# Shaping a nanobody against a nucleotidyltransferase domain

A site that mixes exposed hydrocarbon with acidic side chains poses two chemical problems at once: a binder must shelter the greasy surface from water without leaving charges or backbone groups buried and unpaired. Such a site, spanning helices, strands and loops, was the subject here. It belongs to a polymerase beta nucleotidyltransferase domain-containing protein from unclassified Candidatus Margulisiibacteriota.

Target sequence: MTRQQYLEIIKNKIKKYNVLSVYIFGSYAKGTDQENSDIDLLMILDDDQQTEQVVNALSIELFPREYPIDILAYTRNQIKSKLKWNTFFQSIKKEGILIYGQDVIRVD

Starting nanobody (VHH): EVQLVESGGGLVQAGGFLRLSCELRGSTFSNSVIAWFRQAPGKEREFVAGMSSIPSYAEFVKGRFTISRDNAKSTVYLQMSSLKPEDTAIYFCARVEGSSLLTIRNRKFYWGRGTQVTVSS

All structures and binding outcomes were predicted by computation, and none was measured. Numbering runs sequentially along each chain and follows no antibody scheme. Each round made paired substitutions in the nanobody and compared the variant with the parent, the best design up to that point. Residues belong to the nanobody unless assigned to the target.

## Round 1

Val96 to Arg and Arg105 to His altered CDR3. The valine had packed on target Asn56 and Ile60, while the arginine formed salt bridges with target Asp38 and Asp70. The pair was computed to be strongly unfavorable, with no reliable binding pose. Either placing a charge against hydrocarbon or withdrawing one from the aspartates could have been responsible.

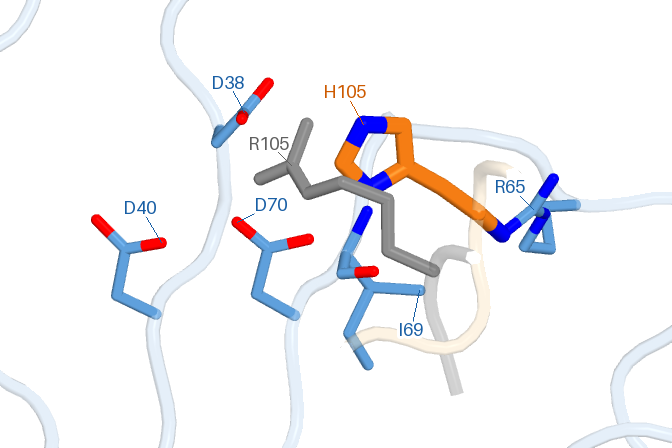
Arg105 to His near target Asp38, Asp40 and Asp70, with the old side chain gray, the new one orange and target residues blue. Here and below, any dashes link polar atoms that lie close in one sampled model; a bond that most other predictions lack is treated as absent in the text.

## Round 2

Glu97 to Ala and Leu102 to Val shortened CDR3 side chains. Glu97 had only grazed target Asn56; Leu102 packed on target Glu52 and Ala73 and hydrogen-bonded to the latter, backbone to backbone. The change was predicted to be harmless, though no improvement, and the parent stayed. Valine lost those contacts, but Thr103 gained a hydrogen bond to target Asp70, possibly compensating.

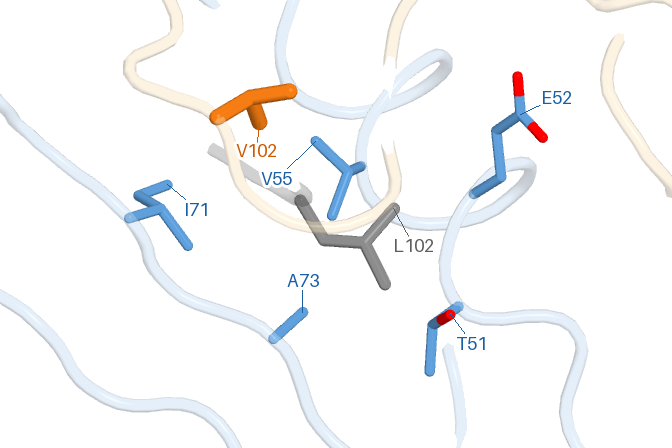
Leu102 to Val near target Glu52, Val55 and Ala73.

## Round 3

Asn31 to Asp changed a CDR1 residue whose backbone bonded to target Gln53, and Phe109 to Asp removed a CDR3 ring lying on target Ser59, Ile60 and Phe63. Together they were predicted to be severely harmful. No dependable pose emerged, plausibly because a carboxylate is costly to bury against a nonpolar patch.

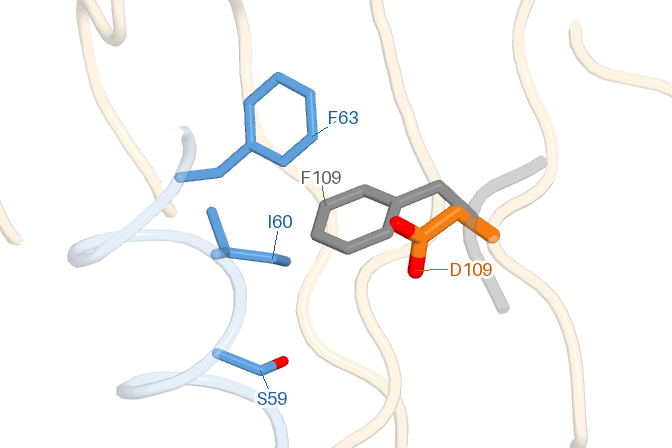
Phe109 to Asp, laid onto the parent's pose, beside target Ser59, Ile60 and Phe63.

## Round 4

Ser32 to Asp, in CDR1, accompanied Leu102 to Lys. The serine had brushed target Gln53, and the leucine lay against target Glu52 and Ala73. The computed effect was neutral, so neither was kept. Lysine preserved the backbone pairing and reached target Thr51 and Tyr74, while Asp32 made no lasting contact. Losses elsewhere, including Phe47 packing on target Ile60, may have offset the gains.

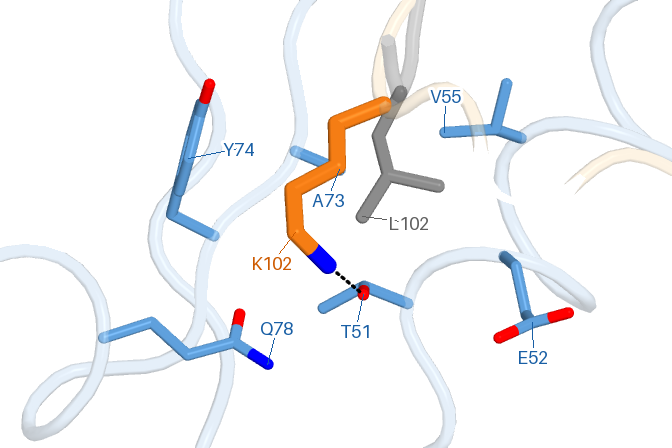
Leu102 to Lys near target Thr51, Ala73 and Tyr74.

## Round 5

Thr103 to Arg and Arg107 to Thr moved a charge along CDR3. Thr103 had rested on target Asp70 and Leu72; Arg107 packed on target Val55, Asn56 and Ser59 and hydrogen-bonded to the asparagine. The exchange was predicted to be harmless but did not displace the parent. Arg103 formed a salt bridge with target Asp70, perhaps balancing the shorter reach of Thr107, which held only target Ser59.

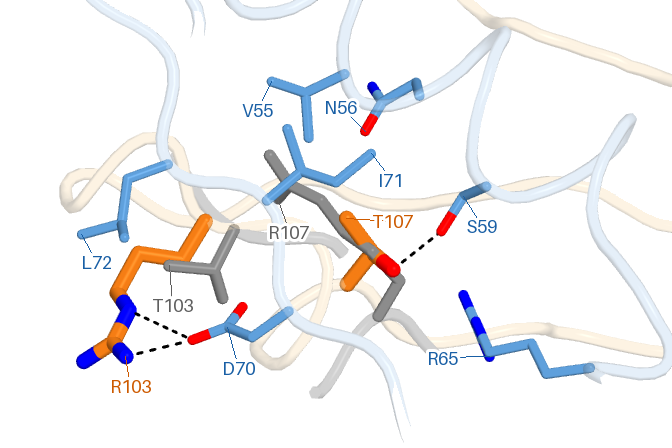
Arg107 to Thr and Thr103 to Arg near target Asn56, Ser59, Asp70 and Leu72.

## Round 6

Ser56 to Thr, in CDR2, modified a hydrogen-bonding partner of target Glu61, while Leu102 to Asn made the residue beside target Glu52 and Ala73 polar. Predicted binding was essentially unchanged, and the parent remained. Thr56 added a bond to target Tyr17, though Ile54 lost its packing there. Asn102 kept the backbone pairing and touched target Tyr74. Position 102 evidently tolerated varied chemistry.

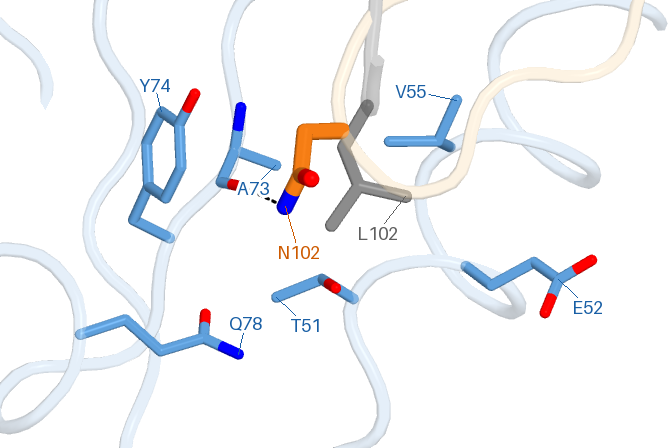
Leu102 to Asn near target Ala73 and Tyr74.

## Round 7

Ser53 to Phe enlarged a CDR2 residue whose backbone had bonded to target Gln53, and Leu102 to Arg lengthened the side chain beside target Glu52 and Ala73. This combination was computed to be favorable and became the parent. Phe53 packed on target Tyr17, Gln53 and Val54. Arg102 retained the backbone pairing, lay on target Tyr74 and hydrogen-bonded to target Gln78. Added nonpolar burial and longer polar reach may both have contributed.

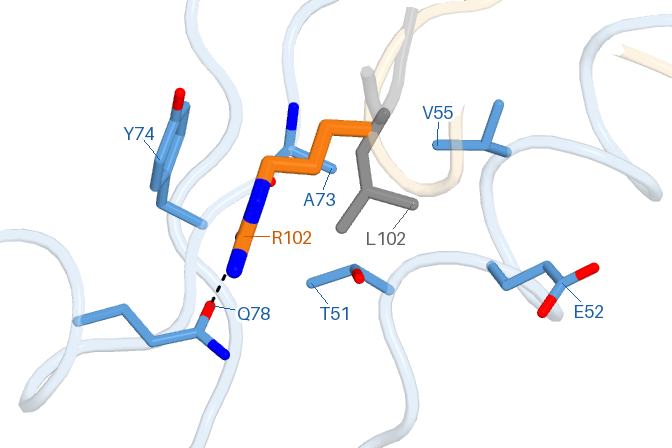
Leu102 to Arg near target Ala73, Tyr74 and Gln78.

## Round 8

Ser52 to Lys and Phe53 to Tyr changed CDR2 neighbors that had packed, respectively, on target Ala57 and on target Tyr17, Gln53 and Val54. The substitutions were predicted to be harmful. Lys52 formed a salt bridge with target Glu52, but Tyr53 had no stable contact and Ile54 left target Tyr17. The new ion pair apparently could not repay the lost packing.

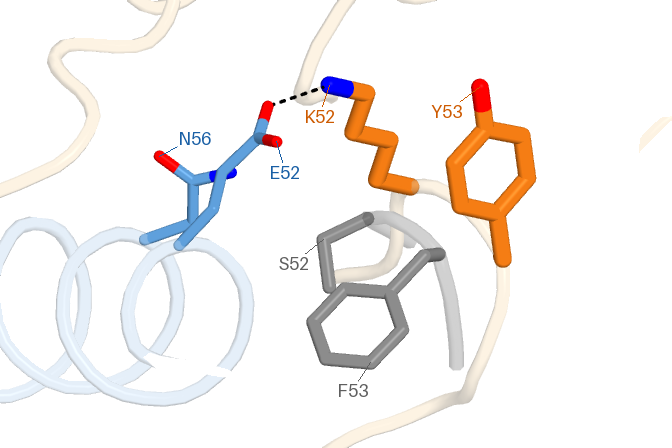
Phe53 to Tyr and Ser52 to Lys, with the parent laid onto the new pose, near target Glu52 and Asn56.

## Round 9

Tyr57 to Leu replaced a CDR2 residue that skimmed target Lys16, and Arg107 to Lys replaced one that bonded to target Asn56 and packed on target Ser59. Computed to be neither favorable nor unfavorable, the variant was set aside. Leu57 had no persistent contact, while lysine reproduced both arginine interactions, suggesting that another long hydrogen-bond donor could serve.

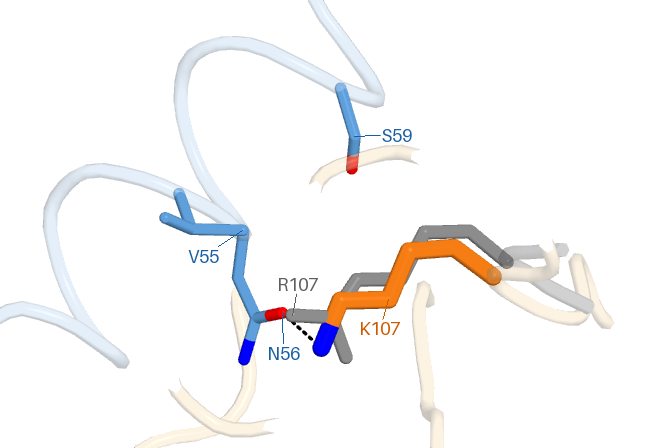
Arg107 to Lys near target Val55, Asn56 and Ser59.

## Round 10

Ser56 to Asp came with Arg102 to Lys. The serine had touched target Lys16 and bonded to target Glu61; the arginine engaged target Ala73, Tyr74 and Gln78. The result was computed to be highly unfavorable, without a credible pose. Since Lys102 had been tolerated earlier, repulsion between Asp56 and target Glu61 seemed the likelier cause.

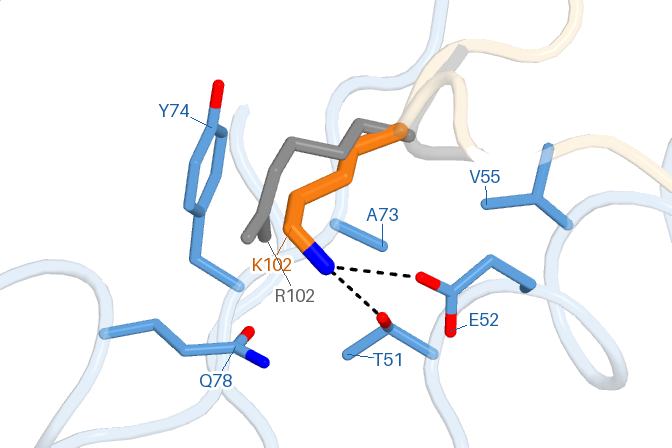
Arg102 to Lys near target Ala73, Tyr74 and Gln78.

## Round 11

Val33 to Ala trimmed a CDR1 residue on target Asn56 and Ile60, and Thr103 to Gly removed a side chain that bonded to target Asp70. The trimming was predicted to be helpful, and both substitutions were carried forward. Ala33 kept its partners, although Gly103 made only glancing contacts. Ser52 gained a bond to the backbone of target Gln53, and Arg107 packed on target Val55. Less bulk may have let the loops settle closer.

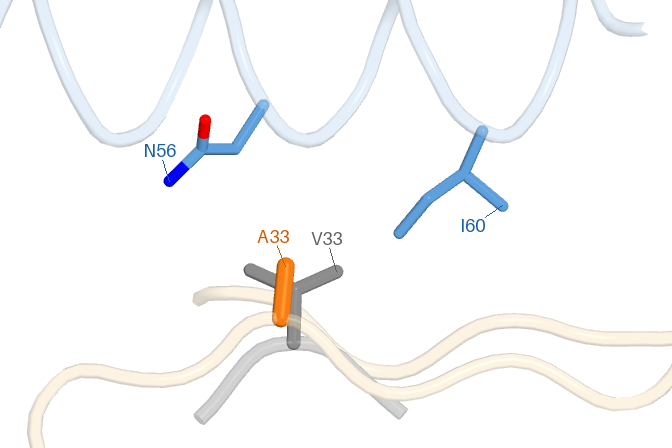
Val33 to Ala beside target Asn56 and Ile60.

## Round 12

Ala35 to Leu, in CDR1, and Phe109 to Trp enlarged residues packed on target Ile60, the phenylalanine also touching target Ser59 and Phe63. This enlargement was predicted to be very harmful, and no trustworthy pose was found. Both replacements were hydrophobic, so crowding was a reasonable explanation.

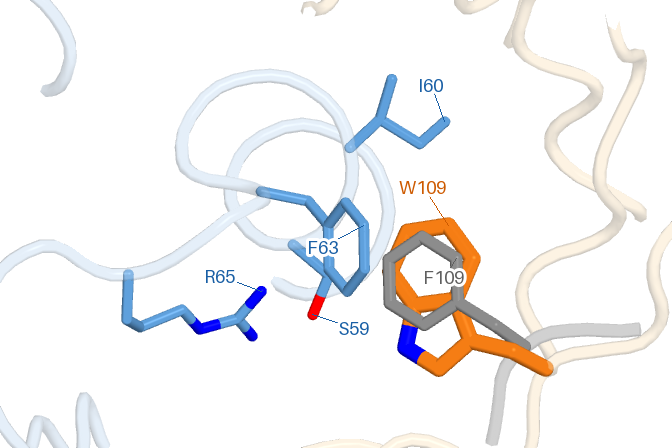
Phe109 to Trp, laid onto the parent's pose, near target Ser59, Ile60 and Phe63.

## Round 13

Gly98 to Asp altered a CDR3 residue just touching target Glu52 and Asn56. Arg107 to Leu removed a side chain bonded to target Asn56 and packed on target Val55 and Ser59. The pair was computed to be markedly unfavorable. Leu107 retained only the serine contact, and Ala33, Ala35 and Ser52 each lost an interaction. Because Thr107 had been tolerated without the asparagine bond, an acid near target Glu52, or the loss of polarity at 107, may have mattered more.

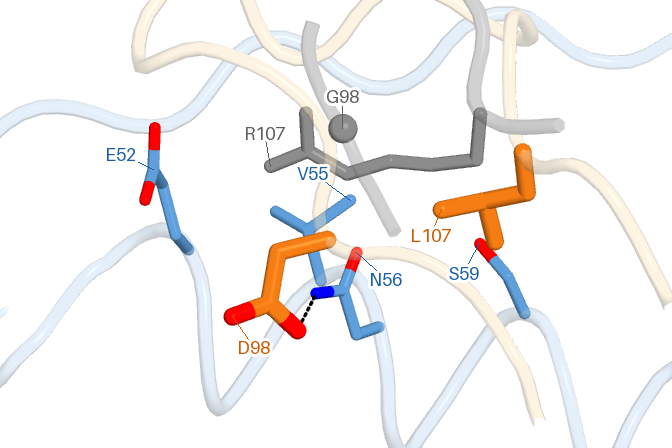
Arg107 to Leu and Gly98 to Asp near target Glu52, Asn56 and Ser59.

## Round 14

Ser52 to Asp changed the residue bonded to the backbone of target Gln53. Ile104 to Thr shrank a CDR3 residue that packed on target Ser59, Arg65, Asp70 and Ile71 and paired with the last through its backbone. The predicted harm was large, leaving no convincing pose. Aspartate cannot ordinarily donate a hydrogen bond, and threonine offers less nonpolar surface; either could have mattered.

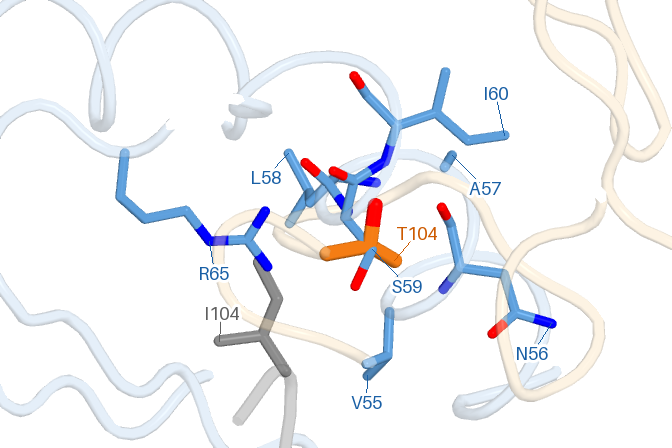
Ile104 to Thr, laid onto the parent's pose, near target Leu58, Ser59 and Arg65.

## Round 15

Phe53 to His made the ring on target Tyr17, Gln53 and Val54 more polar, while Val96 to Ile extended a side chain on target Ile60. The variant was computed to be unfavorable. His53 kept the same partners and Ile96 added target Asn56, but Ser52 lost its hydrogen bond. Weaker hydrophobic burial or slight crowding might have been responsible; the contacts alone did not settle it.

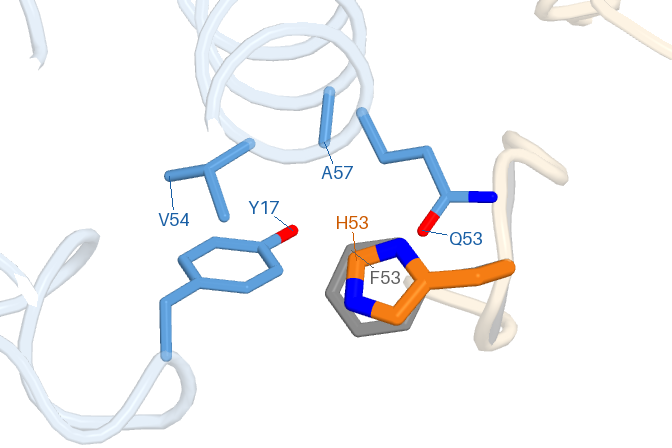
Phe53 to His near target Tyr17, Gln53 and Val54.

## Round 16

Ser52 to Asp was paired with Val96 to Thr. The serine had contacted target Gln53 and Ala57, and the valine target Ile60. These substitutions were predicted to be severely harmful, yielding no reliable pose. The recurrence cast suspicion on Asp52, although a hydroxyl against the target's isoleucine could also have been costly.

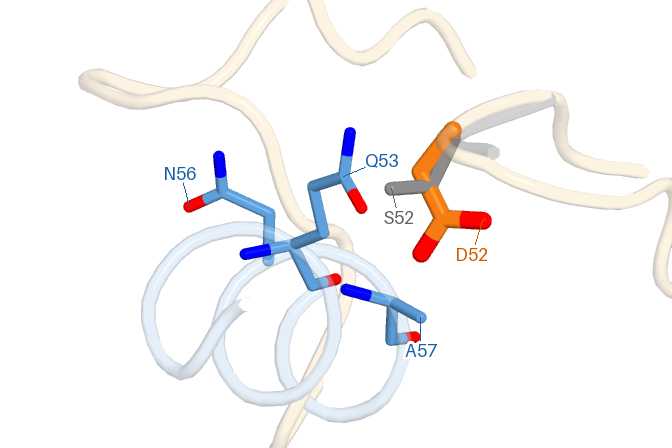
Ser52 to Asp, laid onto the parent's pose, near target Gln53, Asn56 and Ala57.

## Round 17

Ala33 to Leu and Val96 to Met enlarged residues touching target Ile60, the alanine also contacting target Asn56. The added bulk was computed to be strongly unfavorable. Met96 spread across target Asn56, Ser59 and Ile60, but Leu33 and Phe47 lost that isoleucine, and Ile104 lost its backbone pairing with target Ile71. Overfilling probably shifted the wider interface.

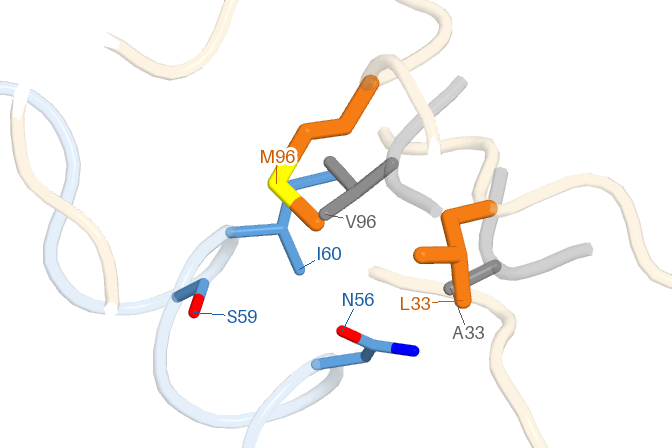
Val96 to Met and Ala33 to Leu near target Asn56, Ser59 and Ile60.

## Round 18

Glu97 to Gly removed an acid that grazed target Asn56, and Ile104 to Leu reshaped the side chain against target Ser59, Arg65, Asp70 and Ile71. The pair was predicted to be helpful and became the parent. Leu104 kept the backbone hydrogen bonds and reached target Leu58, while Arg102 gained a salt bridge with target Glu52. Leucine's branching may have fitted better, or glycine may have relaxed the loop.

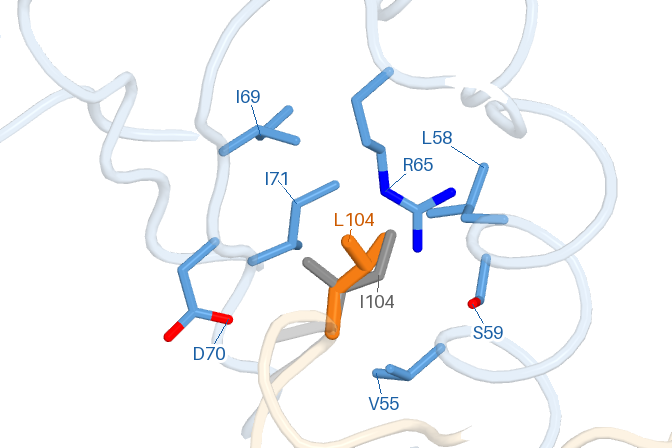
Ile104 to Leu near target Leu58, Ser59, Arg65 and Ile71.

## Round 19

Asn31 to Asp changed a residue now only brushing target Asn56, and Phe53 to Ser removed the ring on target Tyr17, Gln53 and Val54. The change was computed to be unfavorable and was discarded. Asp31 remained peripheral, while Ser53 held only target Gln53. Lost aromatic packing was the likely cause, though the added charge could not be excluded.

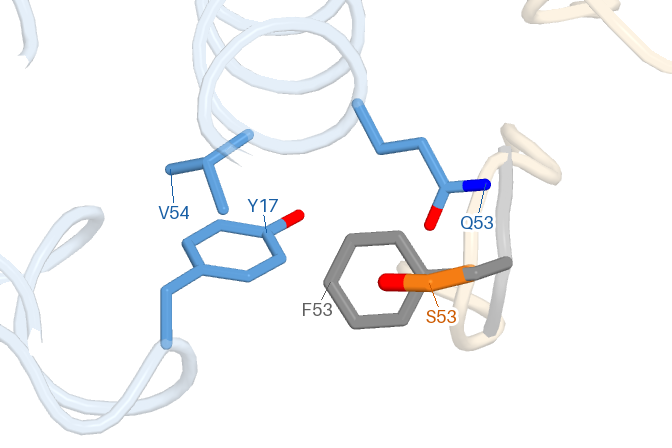
Phe53 to Ser near target Tyr17, Gln53 and Val54.

## The resulting design

The best design came from round 18 and carried Val33 to Ala, Ser53 to Phe, Glu97 to Gly, Leu102 to Arg, Thr103 to Gly and Ile104 to Leu. Its predicted binding was far better than that of the starting nanobody, with moderate confidence in the modelled interface.

Final sequence: EVQLVESGGGLVQAGGFLRLSCELRGSTFSNSAIAWFRQAPGKEREFVAGMSFIPSYAEFVKGRFTISRDNAKSTVYLQMSSLKPEDTAIYFCARVGGSSLRGLRNRKFYWGRGTQVTVSS

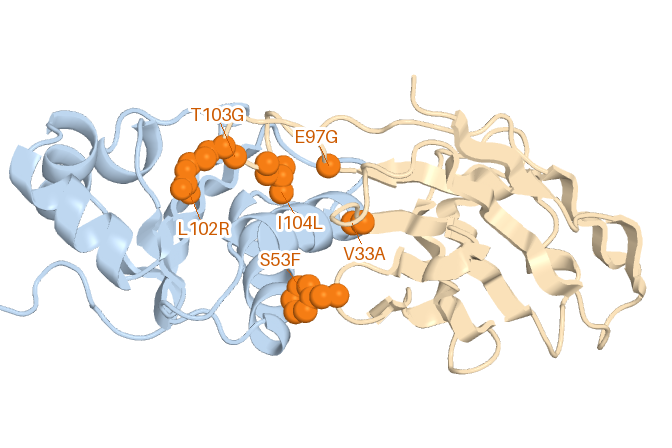
The final complex, with the target pale blue, the nanobody pale orange and side chains that differ from the start as orange spheres.

## What the target wanted

The predictions favored a close nonpolar fit around target Ile60 and Phe63, supplied by Ala33, Ala35, Val96 and Phe109 together with framework Phe37, Phe47 and Trp111. They favored phenylalanine at 53 against target Tyr17 and Val54, and small hydroxyl-bearing residues at 52 and 56 facing the target's Gln53 backbone and Glu61.

In CDR3, they favored leucine at 104 with its backbone paired to target Ile71, and basic residues facing the target's acids: Arg105 at Asp38 and Asp40, and Arg102 and Arg107 at Glu52. Positions 102 and 107 accepted some alternatives, and glycine suited 97 and 103.

The predictions disfavored extra bulk or polarity around target Ile60, replacement of Phe53, and aspartate at 52, 56, 98 or 109. Because every substitution came with a partner, these preferences remained inferences about individual positions.